The nanobody covers a loop and neighbouring helices on its target, an ATP-dependent RNA helicase PRP5/DDX46/KHDC4 KH domain-containing protein from Pentapetalae. This surface mixes exposed hydrophobic side chains with charged ones. All structures and binding changes here are computed, not measured.

Target: MNGGYGVEELEINDFPQNARWRLTRKETLAPISEWTGAAISTRGQYFAPGRIPGPGERKLYLFIEGPNEQSAKKAKSELKRVLEDIMKQTLQSASHPGKNNFIETRLPSENGHEVA

Starting nanobody: QVQLQESGGGLVQPGGSLRLSCAASGSISSLTYLGWYRQDPGKGRELVALIATNGFTIYAGSVKGRFTISRDNAKNTVYLEMSSLKPEDTAVYYCNAILITTSDGLIHFWGQGTQVTVSS

Computed backbone of the complex, before any changes:
Amino acid sequence: MNGGYGVEELEINDFPQNARWRLTRKETLAPISEWTGAAISTRGQYFAPGRIPGPGERKLYLFIEGPNEQSAKKAKSELKRVLEDIMKQTLQSASHPGKNNFIETRLPSENGHEVA
Amino acid sequence: QVQLQESGGGLVQPGGSLRLSCAASGSISSLTYLGWYRQDPGKGRELVALIATNGFTIYAGSVKGRFTISRDNAKNTVYLEMSSLKPEDTAVYYCNAILITTSDGLIHFWGQGTQVTVSS
């Protein structure tokens, strides 16, 4: 029986911008909060590839609080499911035979072709 | 540049198991995902499984529960444990590495492919 206050976290920093954006929208978060009973907030800040958080800084994540552990875990599971679905769509559609030059083009990455 | 070297393909009977391996080398410090796509003749490449540096996994619905992806970050190697193999799993399996750019672009690097054939 899980009766205590629940806390969960889901790191989202290293996912593509469209996934980070969709997972932080109220349209996405509010229904999950309502039926799980958990509160979900965005914390930390985005760090681009090669950037390292300084002291006291954290990469972008969702902070999940529930009235009990079950509520928080249920919300985290649903967020992971939504994230997986977004990522499948993003990655499947970007992969076509014979498009190596197009897929391997580093669109506006010439300023960042050396990742520190 | 990223180089990907695959191994472990072959011929197996239905219900059998195989383990695929892929070692990544070169400019790999910025890679976000490693994993596997597969391709039937005359079709596009389809996602099989990917694993992020942080352990987040993505599986195609058709393989979920039968295939397991894992990653050894120290060796920059990804493994695909395939079990309960079916004739429909017959394909060329390509190791794939993905770099997410600072402009949120996706760059795919591909291995040479390894044939998996599930046939009696």
């Amino acid at each position: 029986m899980n009766g205590g206050y629940g806390v969960e976290e889901l790191e989202i920093n290293d996912f593509p911008q469209n996934a980070r954006w969709r997972l932080t929208r109220k349209e996405t978060l509010a229904p999950i909060s309502e039926w799980t009973g958990a509160a979900i907030s965005t914390r930390g800040q985005y760090f681009a590839p090669g950037r390292i958080p300084g002291p006291g800084e954290r990469k972008l994540y969702l902070f999940i609080e529930g009235p009990n552990e079950q509520s928080a875990k249920k919300a985290k599971s649903e967020l992971k499911r939504v994230l997986e679905d977004i990522m499948k769509q993003t990655l499947q559609s970007a992969s076509h035979p014979g498009k190596n030059n197009f897929i391997e083009t580093r669109l506006p990455s010439e300023n960042g072709h050396e990742v520190a | 540049q990223v180089q990907l070297q695959e191994s472990g393909g072959g011929l197996v009977q239905p219900g059998g198991s195989l383990r695929l391996s892929c070692a990544a080398s070169g400019s790999i410090s910025s890679l976000t995902y490693l994993g596997w796509y597969r391709q039937d003749p005359g079709k596009g490449r389809e996602l099989v499984a990917l694993i992020a540096t942080n352990g987040f996994t993505i599986y195609a619905g058709s393989v979920k529960g039968r295939f397991t992806i894992s990653r050894d970050n120290a060796k920059n190697t990804v493994y695909l444990e395939m079990s309960s193999l079916k004739p429909e799993d017959t394909a060329v399996y390509y190791c794939n590495a993905i770099l997410i750019t600072t402009s949120d672009g996706l760059i795919h690097f591909w291995g040479q492919g390894t044939q998996v054939t599930v046939s009696s």

Numbering is sequential along each chain. Each trial mutates the parent, meaning the best nanobody so far.

## Trial 1

The mutations are T to N at position 32 and Y to F at 33 in CDR1, plus S to T at 103 in CDR3. T32 grazes target D14, Y33 rests on target F15 and M87, and S103 has no steady partner.

Here is the call: predicted binding is far up, making this the parent. The nanobody shifts, N32 hydrogen-bonds to the target's D14 backbone, and F33 keeps the hydrophobic contacts. Binder A52 reaches target F15, and binder N54 bonds to the target's E11 backbone. A snugger fit along this loop may explain the shared gain.

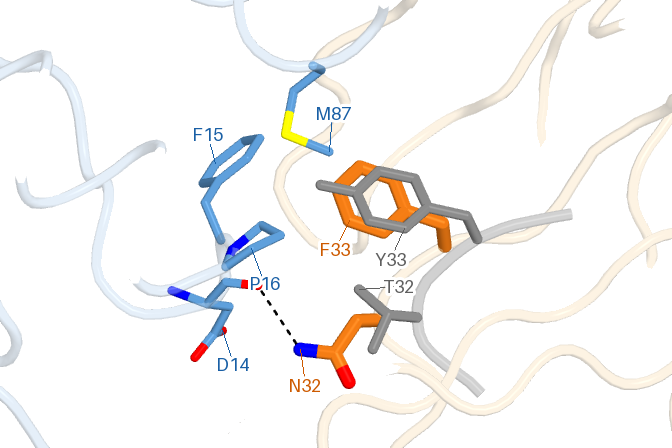
Y33F and T32N by target D14, F15, P16 and M87, with old side chains gray, new ones orange and target residues blue. Only one of the repeated predictions is pictured each time, with dashes for its possible hydrogen bonds; the description keeps to bonds found in a majority of the models.

## Trial 2

In CDR2, T becomes R at position 53 and N becomes A at 54. T53 skims target D14, and N54 holds the target's E11 backbone.

The predicted consequence is preserved binding, so the parent stays. A54 loses the hydrogen bond, and R53 lands near target K59, another positive charge. These contacts don't explain the tie.

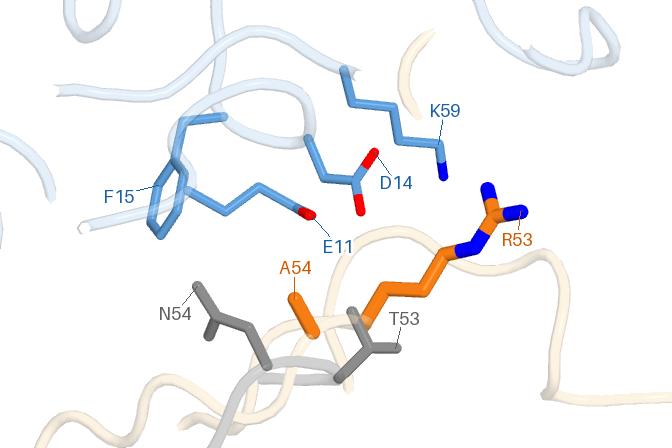
N54A and T53R by target E11, D14, F15 and K59.

## Trial 3

Next come A to D at position 52, which touches target F15, and F to Y at 109, which has no lasting contact.

With these mutations, predicted affinity stays put, as does the parent. D52 hardly reaches target F15, and Y109 remains unengaged. Binder D104 loses its salt bridge to target R20, though new CDR3 packing may compensate.

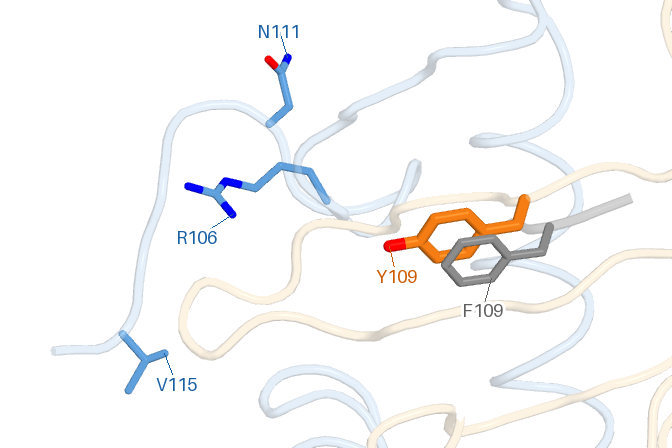
F109Y by target R106, N111 and V115.

## Trial 4

This trial combines A to F at position 52, T to H at 53 and F to T at 109. The old residues respectively touch target F15, graze target D14 and sit free.

It would seem that this leaves predicted affinity lower. F52 lies against target D14 and F15, and H53 hydrogen-bonds to that aspartate, but the shifted nanobody loses its bond to target E11. The larger rings may displace CDR2.

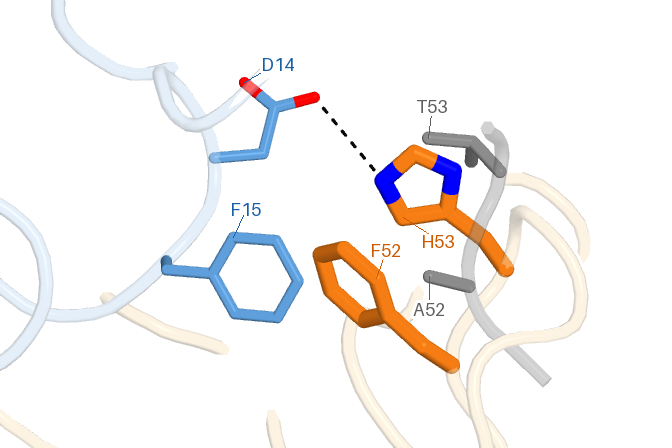
A52F and T53H by target D14 and F15.

## Trial 5

T to R at position 53 returns, with Y to F at 59. T53 brushes target D14, while Y59 uses its backbone to hydrogen-bond with target E84 and K88.

The computed call is that binding is up, and both mutations carry forward. R53 now forms a salt bridge with target D14, despite target K59 nearby, and F59 keeps the backbone bonds. The bridge plausibly helps, although the same arginine brings no gain alongside A54 in trial 2.

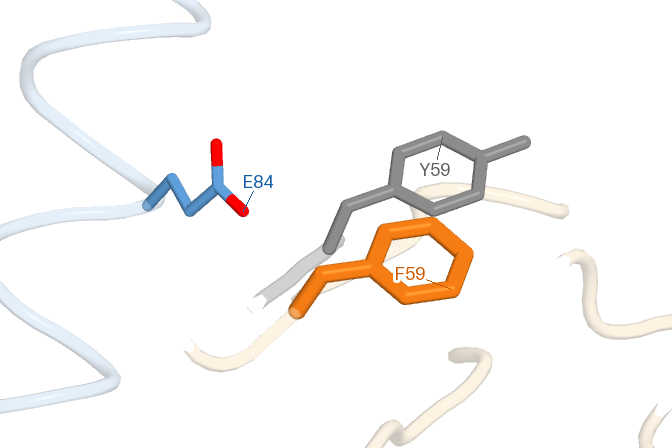
Y59F by target E84.

## Trial 6

L becomes F at position 50, and F becomes W at 56. L50 contacts target L91, and F56 nestles among target F15, K80, L83 and E84.

The modelled consequence is greatly weakened binding. Both new rings keep those partners, and W56 adds target M87, but binder F59 loses its bond to target E84. Extra bulk may spoil the seating against the helix.

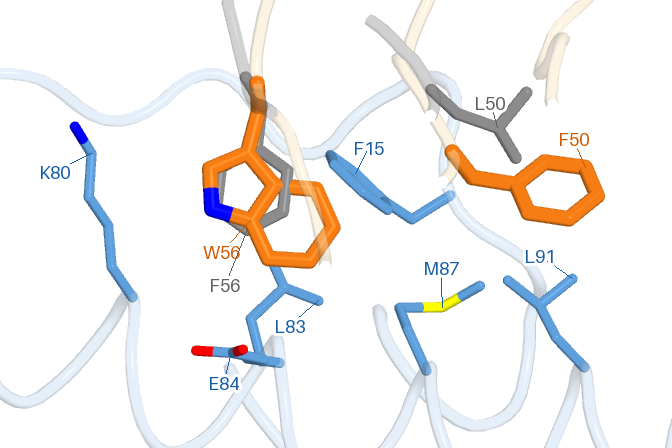
F56W and L50F by target F15, K80, L83, E84, M87 and L91.

## Trial 7

The pair is F to G at position 33 and F to L at 59. F33 covers target F15, P16 and M87, and F59 bonds to target E84 and K88.

Given these mutations, affinity is expected to decrease. L59 preserves the backbone bonds, while G33 makes no steady contact. Uncovering that hydrophobic patch is the likelier cost.

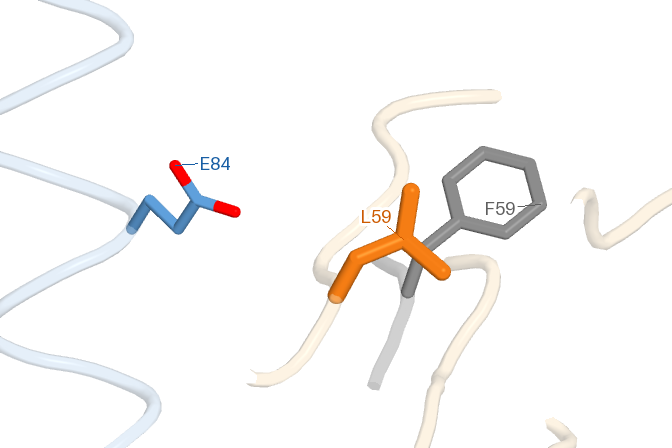
F59L by target E84.

## Trial 8

Here I becomes Y at position 58, and I becomes W at 100. I58 leans on target E84 and M87, and I100 on target F15 and P16.

Predicted affinity seems to end up much lower. Y58 trades target M87 for K88, and W100 adds target P49. Hydrogen bonds from binder F59 to target E84 and binder D104 to target Q17 disappear, suggesting that the rings crowd neighbouring contacts.

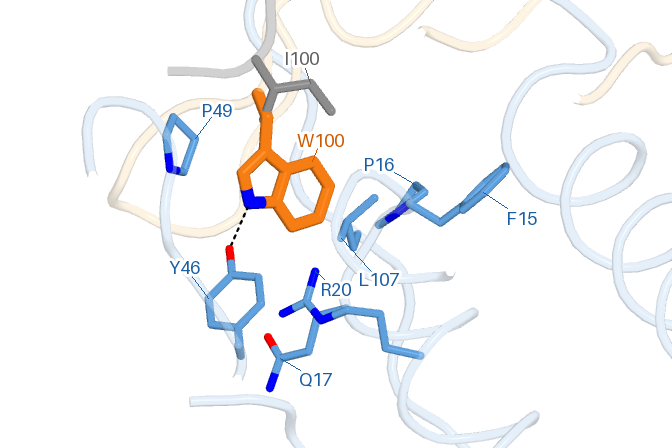
I100W by target F15, P16, Q17, R20 and P49.

## Trial 9

The mutations are N to F at position 32, which bonds to the target's D14 backbone, and L to T at 50, which contacts target L91.

The prediction puts binding far down. F32 lies on target D14 and F15 but cannot donate a side-chain hydrogen bond, and the shorter T50 scarcely reaches target L91. Either loss could matter.

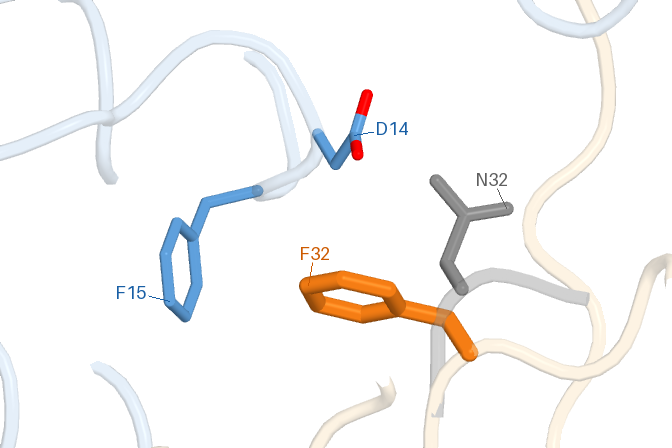
N32F by target D14 and F15.

## Trial 10

F becomes R at position 33, and F becomes L at 56. Both old rings touch target F15, with F33 also on target P16 and M87, and F56 on K80, L83 and E84.

The computed consequence is severely weakened binding. No reliable arrangement of the complex emerges, so the new contacts are unknown. A charge on the hydrophobic patch and a lost ring beside it are both plausible causes.

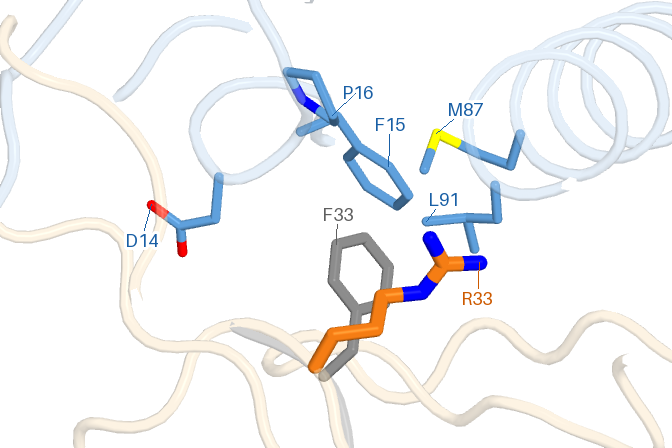
F33R, with the variant overlaid on the parent's pose, by target F15, P16 and M87.

## Trial 11

In CDR3, D becomes P at position 104, and G becomes M at 105. D104 bonds to the target's Q17 backbone and pairs with its R20, while G105 grazes target T105.

In this event, predicted affinity decreases. P104 touches target L107, and M105 touches target E104. That packing apparently cannot replace the aspartate's polar contacts, and proline may also constrain the loop.

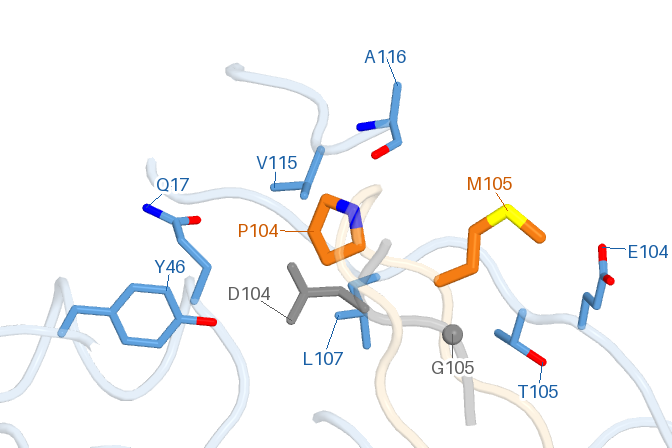
D104P and G105M by target Q17, E104, T105 and L107.

## Trial 12

This trial takes F to G at position 56 and I to R at 100. F56 bridges target F15 and the helix around L83, while I100 sits on target F15 and P16.

This appears to leave modelled affinity far lower, with no trustworthy placement for the nanobody. As in trial 10, removing a ring and putting charge near target F15 probably undermines the hydrophobic centre.

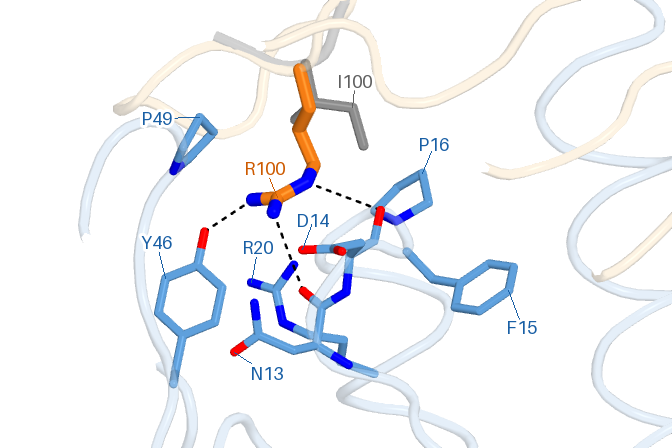
I100R by target D14, F15, P16 and R20.

## Trial 13

N becomes K at position 32, and R becomes D at 53. Both old residues engage target D14, N32 by a hydrogen bond to its backbone and R53 by a salt bridge.

The call is that predicted binding drops steeply. K32 takes over the salt bridge, but the backbone bond goes and D53 puts negative charge beside target D14. Repulsion and a shifted fit probably outweigh the new pairing.

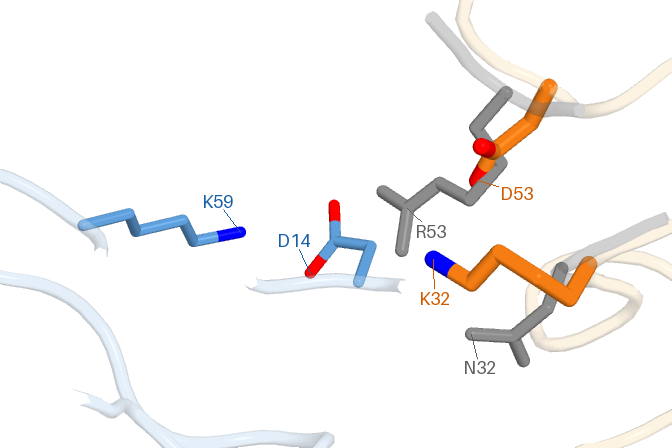
R53D and N32K by target D14 and K59.

## Trial 14

The mutations are F to W at position 33, which covers target F15, P16 and M87, and F back to Y at 59, which bonds to target E84 and K88.

The expected consequence is much weaker binding. W33 loses target P16, Y59 loses target E84, and binder R53 loses its salt bridge. Tryptophan may be too large here, though the restored tyrosine could contribute.

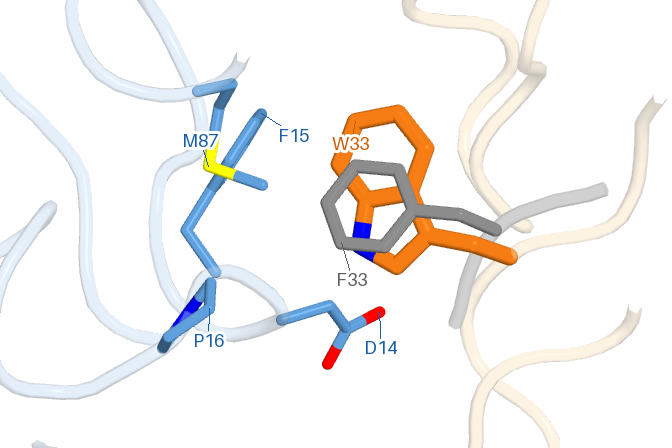
F33W by target D14, F15, P16 and M87.

## Trial 15

N becomes Y at position 54, and L becomes T at 106. N54 bonds to the target's E11 backbone, and L106 rests on target T105.

With this pair, predicted affinity falls sharply. Y54 only brushes target E11, and T106 only brushes target L91 and I103. Since trials 2 and 3 tolerate losing the E11 bond, tyrosine's bulk or the missing leucine seems the likelier cause.

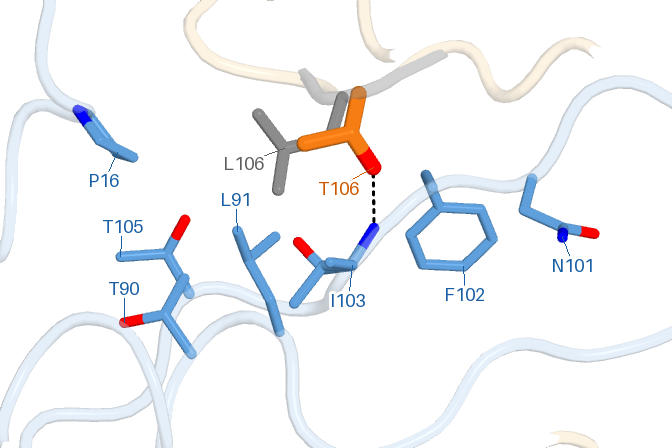
L106T by target P16, L91, I103 and T105.

## Trial 16

L becomes M at position 34, and G becomes E at 105. L34 has no steady target contact, and G105 lightly touches target T105.

It would seem that this leaves predicted affinity higher, and both mutations are kept. The nanobody shifts and E105 settles against target R106. Opposite charges may help, although no salt bridge appears, and M34 could act indirectly.

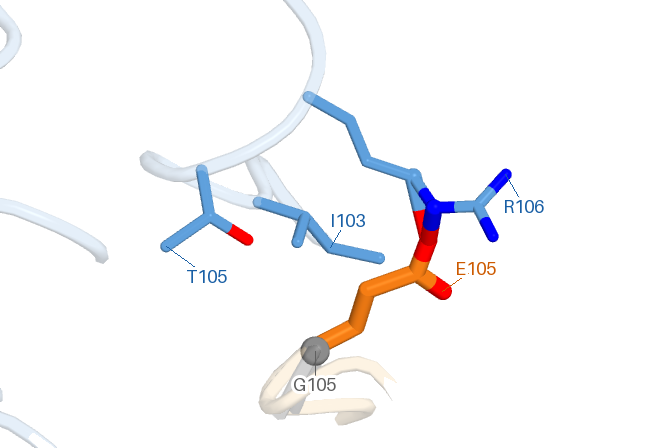
G105E by target I103, T105 and R106.

## The resulting design

The best design combines trials 1, 5 and 16. It is predicted to bind far better than the start, with a confidently modelled interface.

Final nanobody: QVQLQESGGGLVQPGGSLRLSCAASGSISSLNFMGWYRQDPGKGRELVALIARNGFTIFAGSVKGRFTISRDNAKNTVYLEMSSLKPEDTAVYYCNAILITTTDELIHFWGQGTQVTVSS

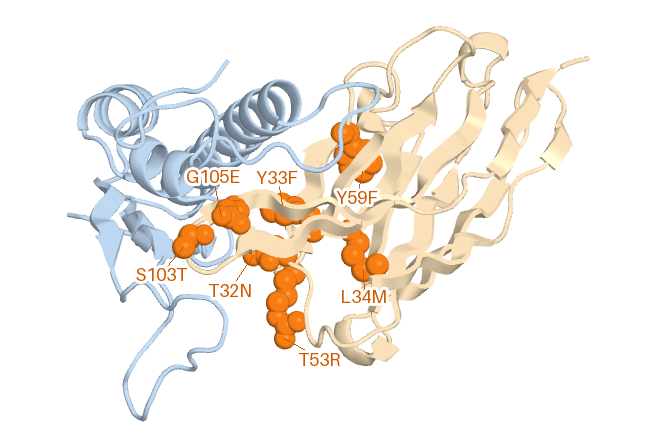
The final complex, with the target pale blue, the binder pale orange and mutated side chains as orange spheres.

The predictions favor a close hydrophobic fit over target F15, P16, L83 and M87, supplied by binder F33, F56, I58, I100 and L106, with a small A52 alongside. Around that centre, they favor binder N32 and N54 bonding to the target's backbone, binder D104 pairing with target R20, and binder E105 beside target R106. Binder F59 and K64 hold target E84. Binder R53 is also favored, though its salt bridge to target D14 does not persist in the final model.

Since every trial combines mutations, individual preferences remain inferences. Still, the predictions argue against bulkier rings at binder positions 33, 56, 58 and 100, glycine at 33 or 56, arginine at 33 or 100, and aspartate at 53.